# Editing a minibinder against the negative regulator of allantoin and glyoxylate utilization operons

The target is the bacterial negative regulator of allantoin and glyoxylate utilization operons.

Target sequence: MLQGAGKALLYPLSPDELVDVIVKTGLQRFTPTTIVDLPVLQRNLDEARARGYSIDQEEHVTGLNCIASAVYDDVGSVVAAISISGPASRLTPDRFVSQGELVRGDGKEYQHRAGTKTSGRVIAEPTRSEEREFLGFIQVWKNFPI

Starting binder: DGLTMEIVIIKGKKAFVLYFTKDGPSPSSLERIKDPEDREEMIEILEELKNNPDLSPEEEFELFNRMVDIARKALD

Predicted structure:
Amino acid sequence: MLQGAGKALLYPLSPDELVDVIVKTGLQRFTPTTIVDLPVLQRNLDEARARGYSIDQEEHVTGLNCIASAVYDDVGSVVAAISISGPASRLTPDRFVSQGELVRGDGKEYQHRAGTKTSGRVIAEPTRSEEREFLGFIQVWKNFPI
Amino acid sequence: DGLTMEIVIIKGKKAFVLYFTKDGPSPSSLERIKDPEDREEMIEILEELKNNPDLSPEEEFELFNRMVDIARKALD
């Protein structure tokens, strides 16, 4: 199972696909806060999918927090995940929303690419499903301190 | 400070990880690309995406896709 971006590769899965993965790998405890109960994991992943990014709060490595987002192709398959990780003393909970929004990549770039306001569309399920959502990596990399 | 960035690129059950610190893409990530021309192209793509303010969204998308293709080839 992938470490830093692990939840972001899981939250796109259907419930049946997730069960298939967990049956094969198990729910190993790495830290006191690792989620080891499948129903609890499913709820956590559903929340991550809804907000567009996952939070790993010392669940894989004590002292390490990770914020990650899945990248999808035009048919909805996960092709990548982007993550930011850091010491829990630096990547603190008050930063989770801003870092999540950054890795999620739903900023100005979508408006420019679409030529219209995507946030203003009534209910359209998206033109986004026809475009690859690689904007999170580009935004993060452009702004990542050298 | 002290933060790292990763992109994990998936091909089937395999994954290619690009890992970044304050010093840029890690040499160990780049060394996994065995073809030296592909490695140099990856470095150029990453520099272009980071440092060229004049890229159009379409050009950024094309460079990102080429980056993914290089990473996936390295998994073969």

All structures and binding effects here are computed estimates that only experiments could confirm.

## 1. Ile10 to Val, Phe61 to Arg

There is reason to expect that Ile10 to Val with Phe61 to Arg strengthens binding. In the binder's first strand, Val10 preserves the packing on target Leu9 and Val79 and the backbone hydrogen bond to Val79. In its third helix, Arg61 gives up target Arg113, stays against Phe134 and gains a salt bridge to Glu131. That charge pairing may explain the gain, though neither edit is tested alone. This becomes the baseline.

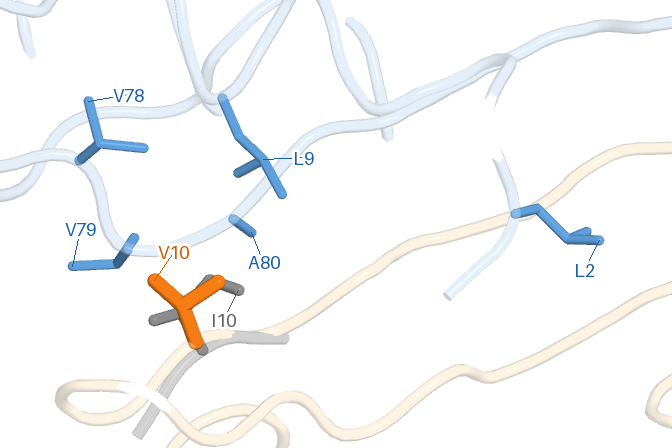
Ile10 to Val near target Leu9 and Val79, with the old side chain gray, the new one orange and target residues blue. These views use one predicted model apiece and draw its polar contacts as dashes; the text counts only contacts that most of the models share.

## 2. Leu49 to Ile, Arg61 to Lys

When Leu49 to Ile and Arg61 to Lys are applied, binding should stay about the same. Ile49, in the second helix, trades a backbone hydrogen bond to target Lys142 for packing on Trp141 and Lys142, while keeping Ile138. Lys61 lies against target Glu131 and Phe134 without the salt bridge, suggesting that this particular bridge is dispensable. The baseline stays.

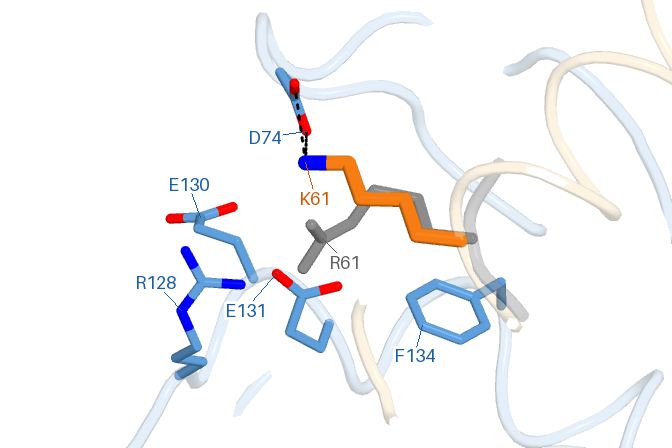
Arg61 to Lys near target Asp74, Glu131 and Phe134.

## 3. Ile9 to Leu, Leu46 to Glu, Lys50 to Arg

The variant with Ile9 to Leu, Leu46 to Glu and Lys50 to Arg shows far poorer predicted binding. Position 9 still only grazes the target. In the baseline, Leu46 and Lys50 both pack on target Trp141, and Lys50 hydrogen-bonds to the backbone of Trp141, Lys142 and Phe144. Both replacements lose steady contact and the binder shifts, so losing the second helix's hold is a likely cause. The edits are dropped.

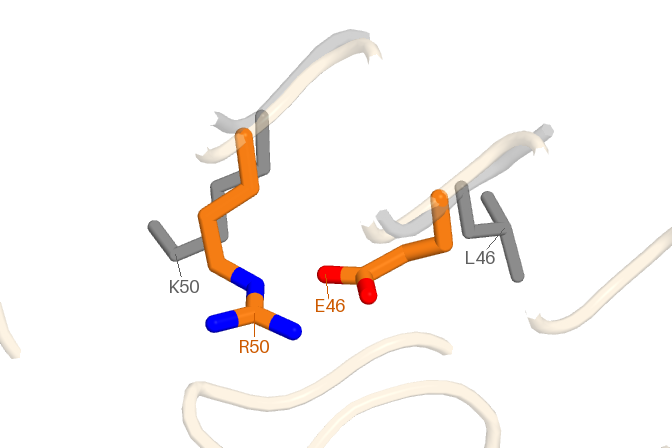
Lys50 to Arg and Leu46 to Glu, with the old binder overlaid on the new pose and no target residue near enough to draw.

## 4. Tyr19 to Ile, Arg72 to Met

Carrying Tyr19 to Ile and Arg72 to Met, the modelled complex appears much less stable than the baseline. Position 19, in the second strand, has no steady target contact either way. Position 72, in the third helix, loses a faint touch on target Val78 and Val79. Elsewhere, binder Phe20 leaves target Phe137 and binder Phe64 leaves target Val71, suggesting an indirect disturbance. Neither edit is kept.

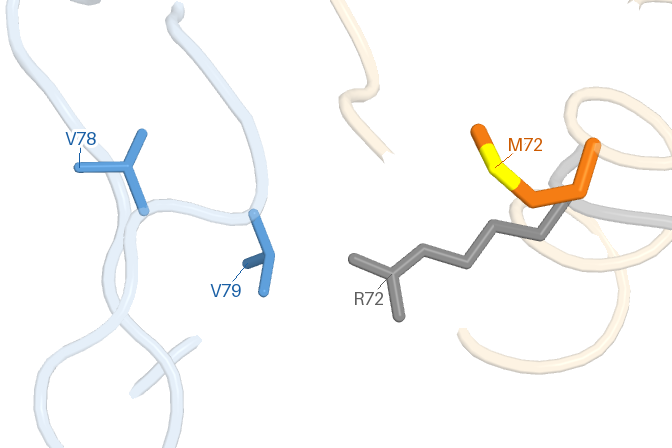
Arg72 to Met near target Val78 and Val79.

## 5. Phe64 to Tyr, Arg72 to Asp

Phe64 to Tyr with Arg72 to Asp is expected to weaken binding greatly. Phe64, in the third helix, sits against target Val71, Phe134 and Phe137. Tyr64 loses Val71, perhaps because a hydroxyl suits this nonpolar patch poorly, and Asp72 makes no steady contact. Binder Met5 and Phe20 also come away from target Phe137. The baseline stands.

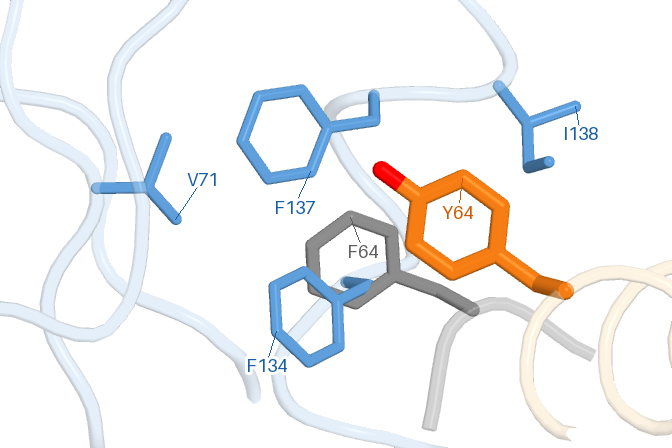
Phe64 to Tyr beside target Val71, Phe134 and Phe137.

## 6. Leu46 to Phe, Leu49 to Arg, Lys50 to Phe

With Leu46 to Phe, Leu49 to Arg and Lys50 to Phe applied, binding should weaken. The pose shifts, and all three positions lose steady contact, giving up target Ile138, Trp141 and the nearby backbone. Phenylalanine cannot donate lysine's side-chain hydrogen bonds, and arginine is a poor stand-in for leucine's nonpolar packing, so several causes are plausible. The variant is set aside.

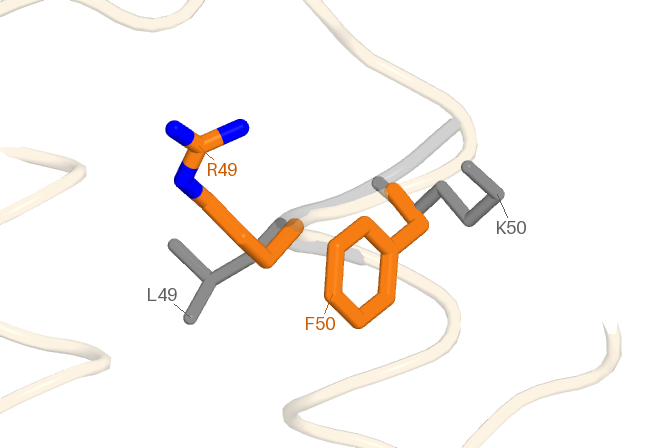
Lys50 to Phe and Leu49 to Arg, with the old binder overlaid on the new pose and no target residue within drawing range.

## 7. Leu3 to Trp, Ile9 to Trp

The Leu3 to Trp, Ile9 to Trp variant shows much poorer predicted binding. The binder adopts a different pose. Loop position 3 moves from target Ile84 to Trp141, and position 9 from the edge of target Val79 and Ala80 to Phe134. The bulky rings may not fit the original arrangement of the first strand. Both edits are discarded.

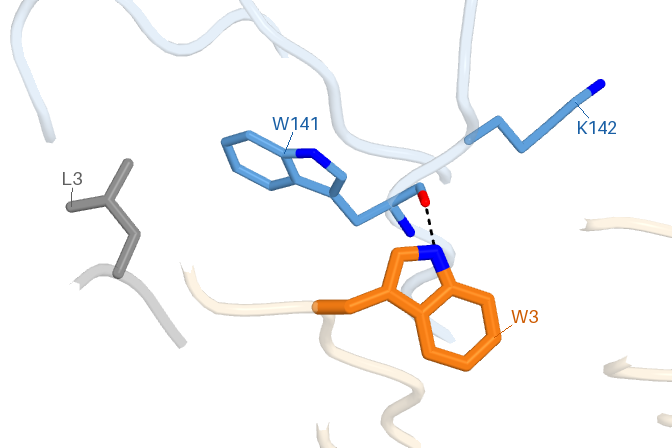
Leu3 to Trp near target Trp141 and Lys142, with the old binder overlaid on the new pose.

## 8. Val10 to Ala, Arg61 to Glu

Carrying Val10 to Ala and Arg61 to Glu, the complex is predicted to be far less stable. Ala10 keeps its backbone hydrogen bond but no longer packs on target Leu9 and Val79. Glu61 retains target Phe134 but loses the salt bridge, placing negative charge near Glu130 and Glu131. Lost packing and repulsion could both contribute. The baseline is unchanged.

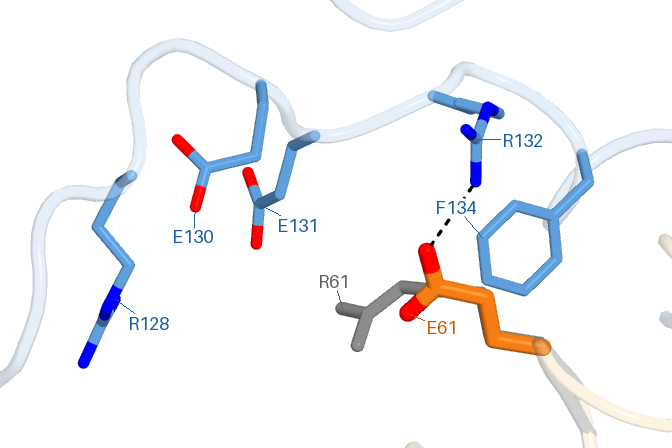
Arg61 to Glu near target Glu130, Glu131 and Phe134.

## 9. Glu6 to Gln, Lys50 to Ala

There is reason to expect that Glu6 to Gln with Lys50 to Ala weakens binding. Gln6 maintains the first strand's backbone hydrogen bond to target Ser83. Ala50 still touches target Trp141 but loses Ile146 and the hydrogen bonds to the target backbone, making the shortened side chain the likelier cause. The edits are not kept.

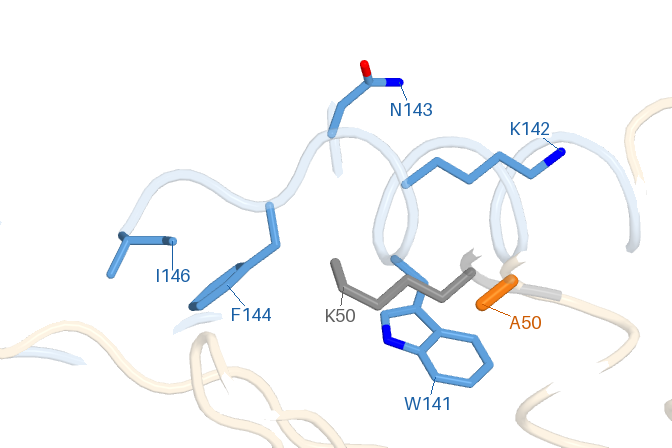
Lys50 to Ala beside target Trp141, Lys142, Phe144 and Ile146.

## 10. Lys13 to Gly, Arg72 to Ser

When Lys13 to Gly and Arg72 to Ser are applied, binding should weaken sharply. Gly13 removes a loop charge close to the like charge of target Lys24, which would ordinarily help, and Ser72 loses only a glancing contact. The contacts do not explain the result, although every variant replacing Arg72 so far has fared much worse. The baseline stays.

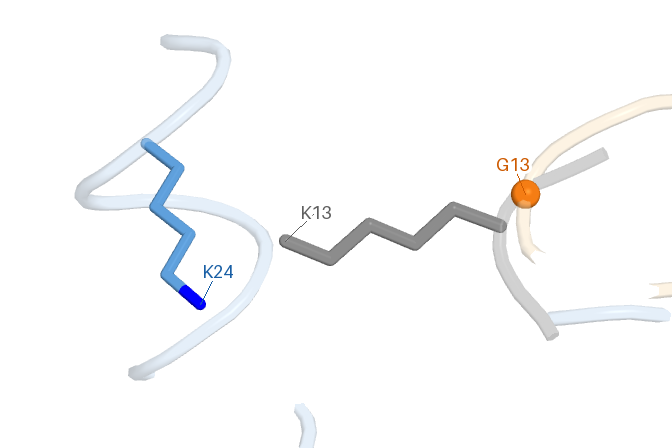
Lys13 to Gly near target Lys24.

## 11. Asp1 to Ser, Ile7 to Leu, Thr21 to Tyr

The variant with Asp1 to Ser, Ile7 to Leu and Thr21 to Tyr shows better predicted binding. Leu7, in the first strand, keeps target Phe137 but loses Ala80. Loop residues Ser1 and Tyr21, like their predecessors, only brush the target. Binder Pro25 gains packing on target Trp141, while binder Lys50 loses target Ile146. These small changes single out no cause. All three edits enter the new baseline.

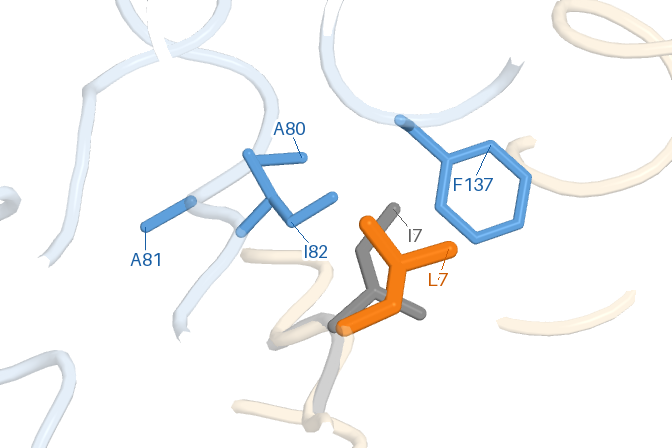
Ile7 to Leu beside target Ala80, Ile82 and Phe137.

## 12. Met5 to Trp, Phe20 to Ile, Leu46 to Phe

Carrying Met5 to Trp, Phe20 to Ile and Leu46 to Phe, the modelled complex appears less stable. In the first strand, Trp5 reaches target Ile84, Leu102 and Val103 but abandons Phe137 and Trp141. In the second, Ile20 keeps target Trp141 but loses Phe137 and Phe144. Phe46 and Lys50 lack the baseline's hydrogen bonds to the target. The new packing apparently cannot offset these losses, and the edits are dropped.

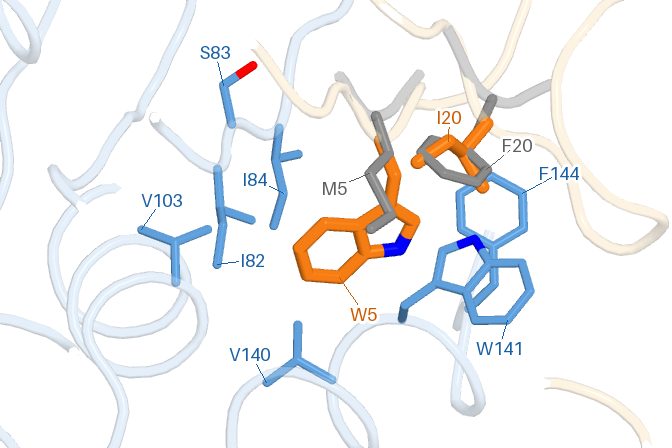
Met5 to Trp and Phe20 to Ile among target Ile82, Ile84, Trp141 and Phe144.

## 13. Thr4 to Val, Phe20 to Leu, Tyr21 to Thr

Thr4 to Val, Phe20 to Leu and Tyr21 to Thr together are expected to make binding far weaker. Val4 preserves the backbone hydrogen bond to target Ser85, and position 21 remains marginal. Leu20 holds target Trp141 but loses Phe137 and Phe144, suggesting that it covers this aromatic cluster less well than a ring does. The baseline stands.

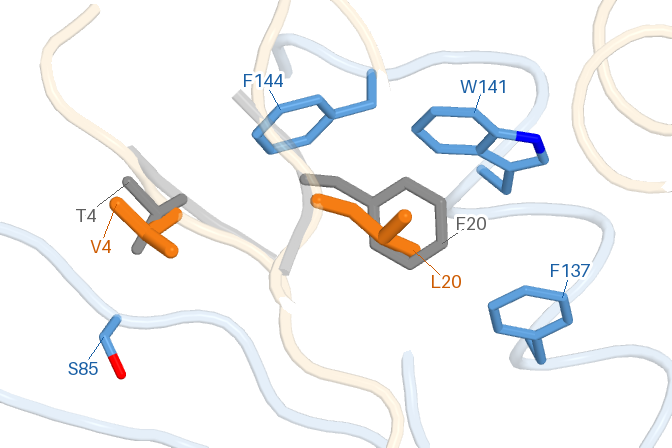
Thr4 to Val and Phe20 to Leu near target Ser85, Phe137, Trp141 and Phe144.

## 14. Glu6 to Ser, Glu60 to Gln

With Glu6 to Ser and Glu60 to Gln applied, binding should remain roughly unchanged. Ser6 keeps its backbone pairing with target Ser83 and adds another hydrogen bond to it. Gln60, in the third helix, loses a salt bridge to target Lys142 but packs on Ile138 as well as Phe134. The changes may cancel, or may each matter little. Neither is adopted.

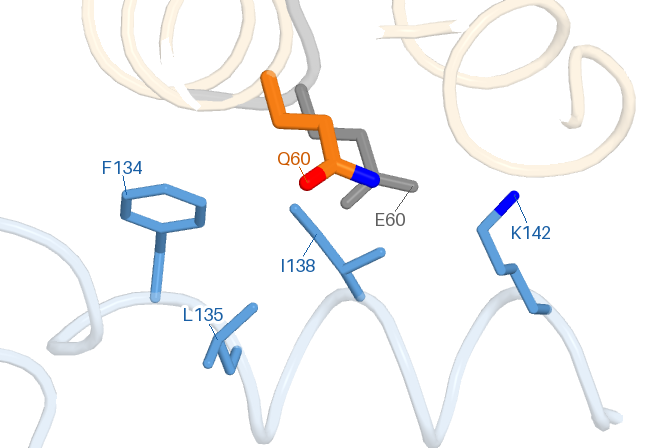
Glu60 to Gln near target Phe134, Ile138 and Lys142.

## 15. Phe20 to Leu, Lys50 to Arg

The Phe20 to Leu, Lys50 to Arg variant shows poorer predicted binding. This time Leu20 keeps target Phe137 and Trp141, but it again misses Phe144. Arg50 retains its packing and hydrogen bond with target Trp141 but loses the bond to the Phe144 backbone, so positive charge alone may not suffice here. The baseline stays.

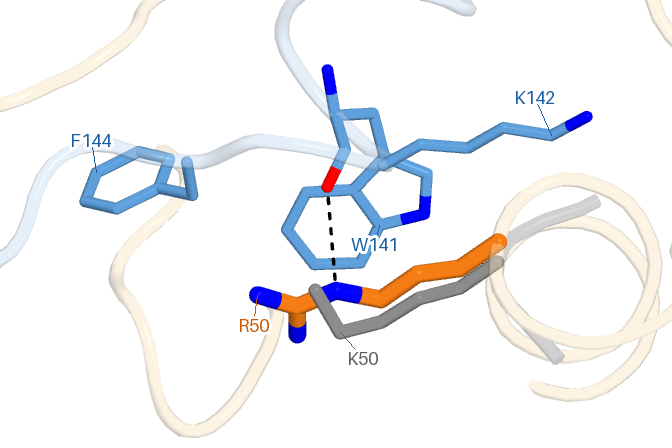
Lys50 to Arg beside target Trp141, Lys142 and Phe144.

## 16. Leu7 to Val, Phe64 to Tyr

Carrying Leu7 to Val and Phe64 to Tyr, the modelled complex appears far less stable. Val7 still packs on target Phe137. Tyr64 gains packing and a hydrogen bond with target Glu133 but again loses Val71, and binder Phe20 leaves target Phe144. Both Tyr64 variants fare much worse, which points to the hydroxyl without isolating it. The edits are discarded.

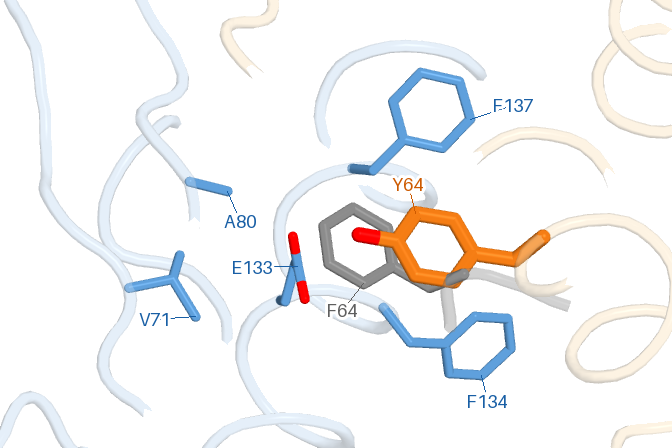
Phe64 to Tyr among target Val71, Glu133, Phe134 and Phe137.

## Final design and what the target favors

The best design is variant 11, which carries Asp1 to Ser, Ile7 to Leu, Ile10 to Val, Thr21 to Tyr and Phe61 to Arg. It is predicted to bind far better than the starting binder, with a confidently modelled interface.

Final binder: SGLTMELVIVKGKKAFVLYFYKDGPSPSSLERIKDPEDREEMIEILEELKNNPDLSPEEERELFNRMVDIARKALD

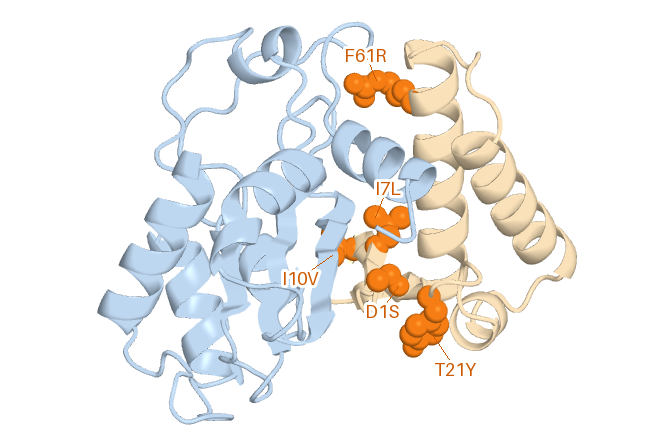
The whole final complex, with the target pale blue, the binder pale orange and side chains that differ from the start as orange spheres.

The predictions favor a binder strand whose positions 4, 6, 8 and 10 pair through the backbone with target Ser85, Ser83, Ala81 and Val79. Position 6 tolerates a small polar residue, while position 10 appears to need a branched nonpolar one to reach target Leu9.

They also favor nonpolar cover for target Phe134, Phe137, Trp141 and Phe144, supplied by binder Met5, Leu7, Phe20, Leu46, Phe64 and Met67, with leucine or isoleucine at 49 against target Ile138. Lysine suits position 50, where it hydrogen-bonds to the target backbone. A positive residue suits position 61, whose arginine pairs with target Asp74 in the final model.

Because the edits come in groups, the cautions are inferences. The predictions argue against tryptophan at binder positions 3, 5 and 9, smaller aliphatic residues at 20, negative charge at 61, tyrosine at 64, and replacing Leu46, Lys50 or the seemingly peripheral Arg72.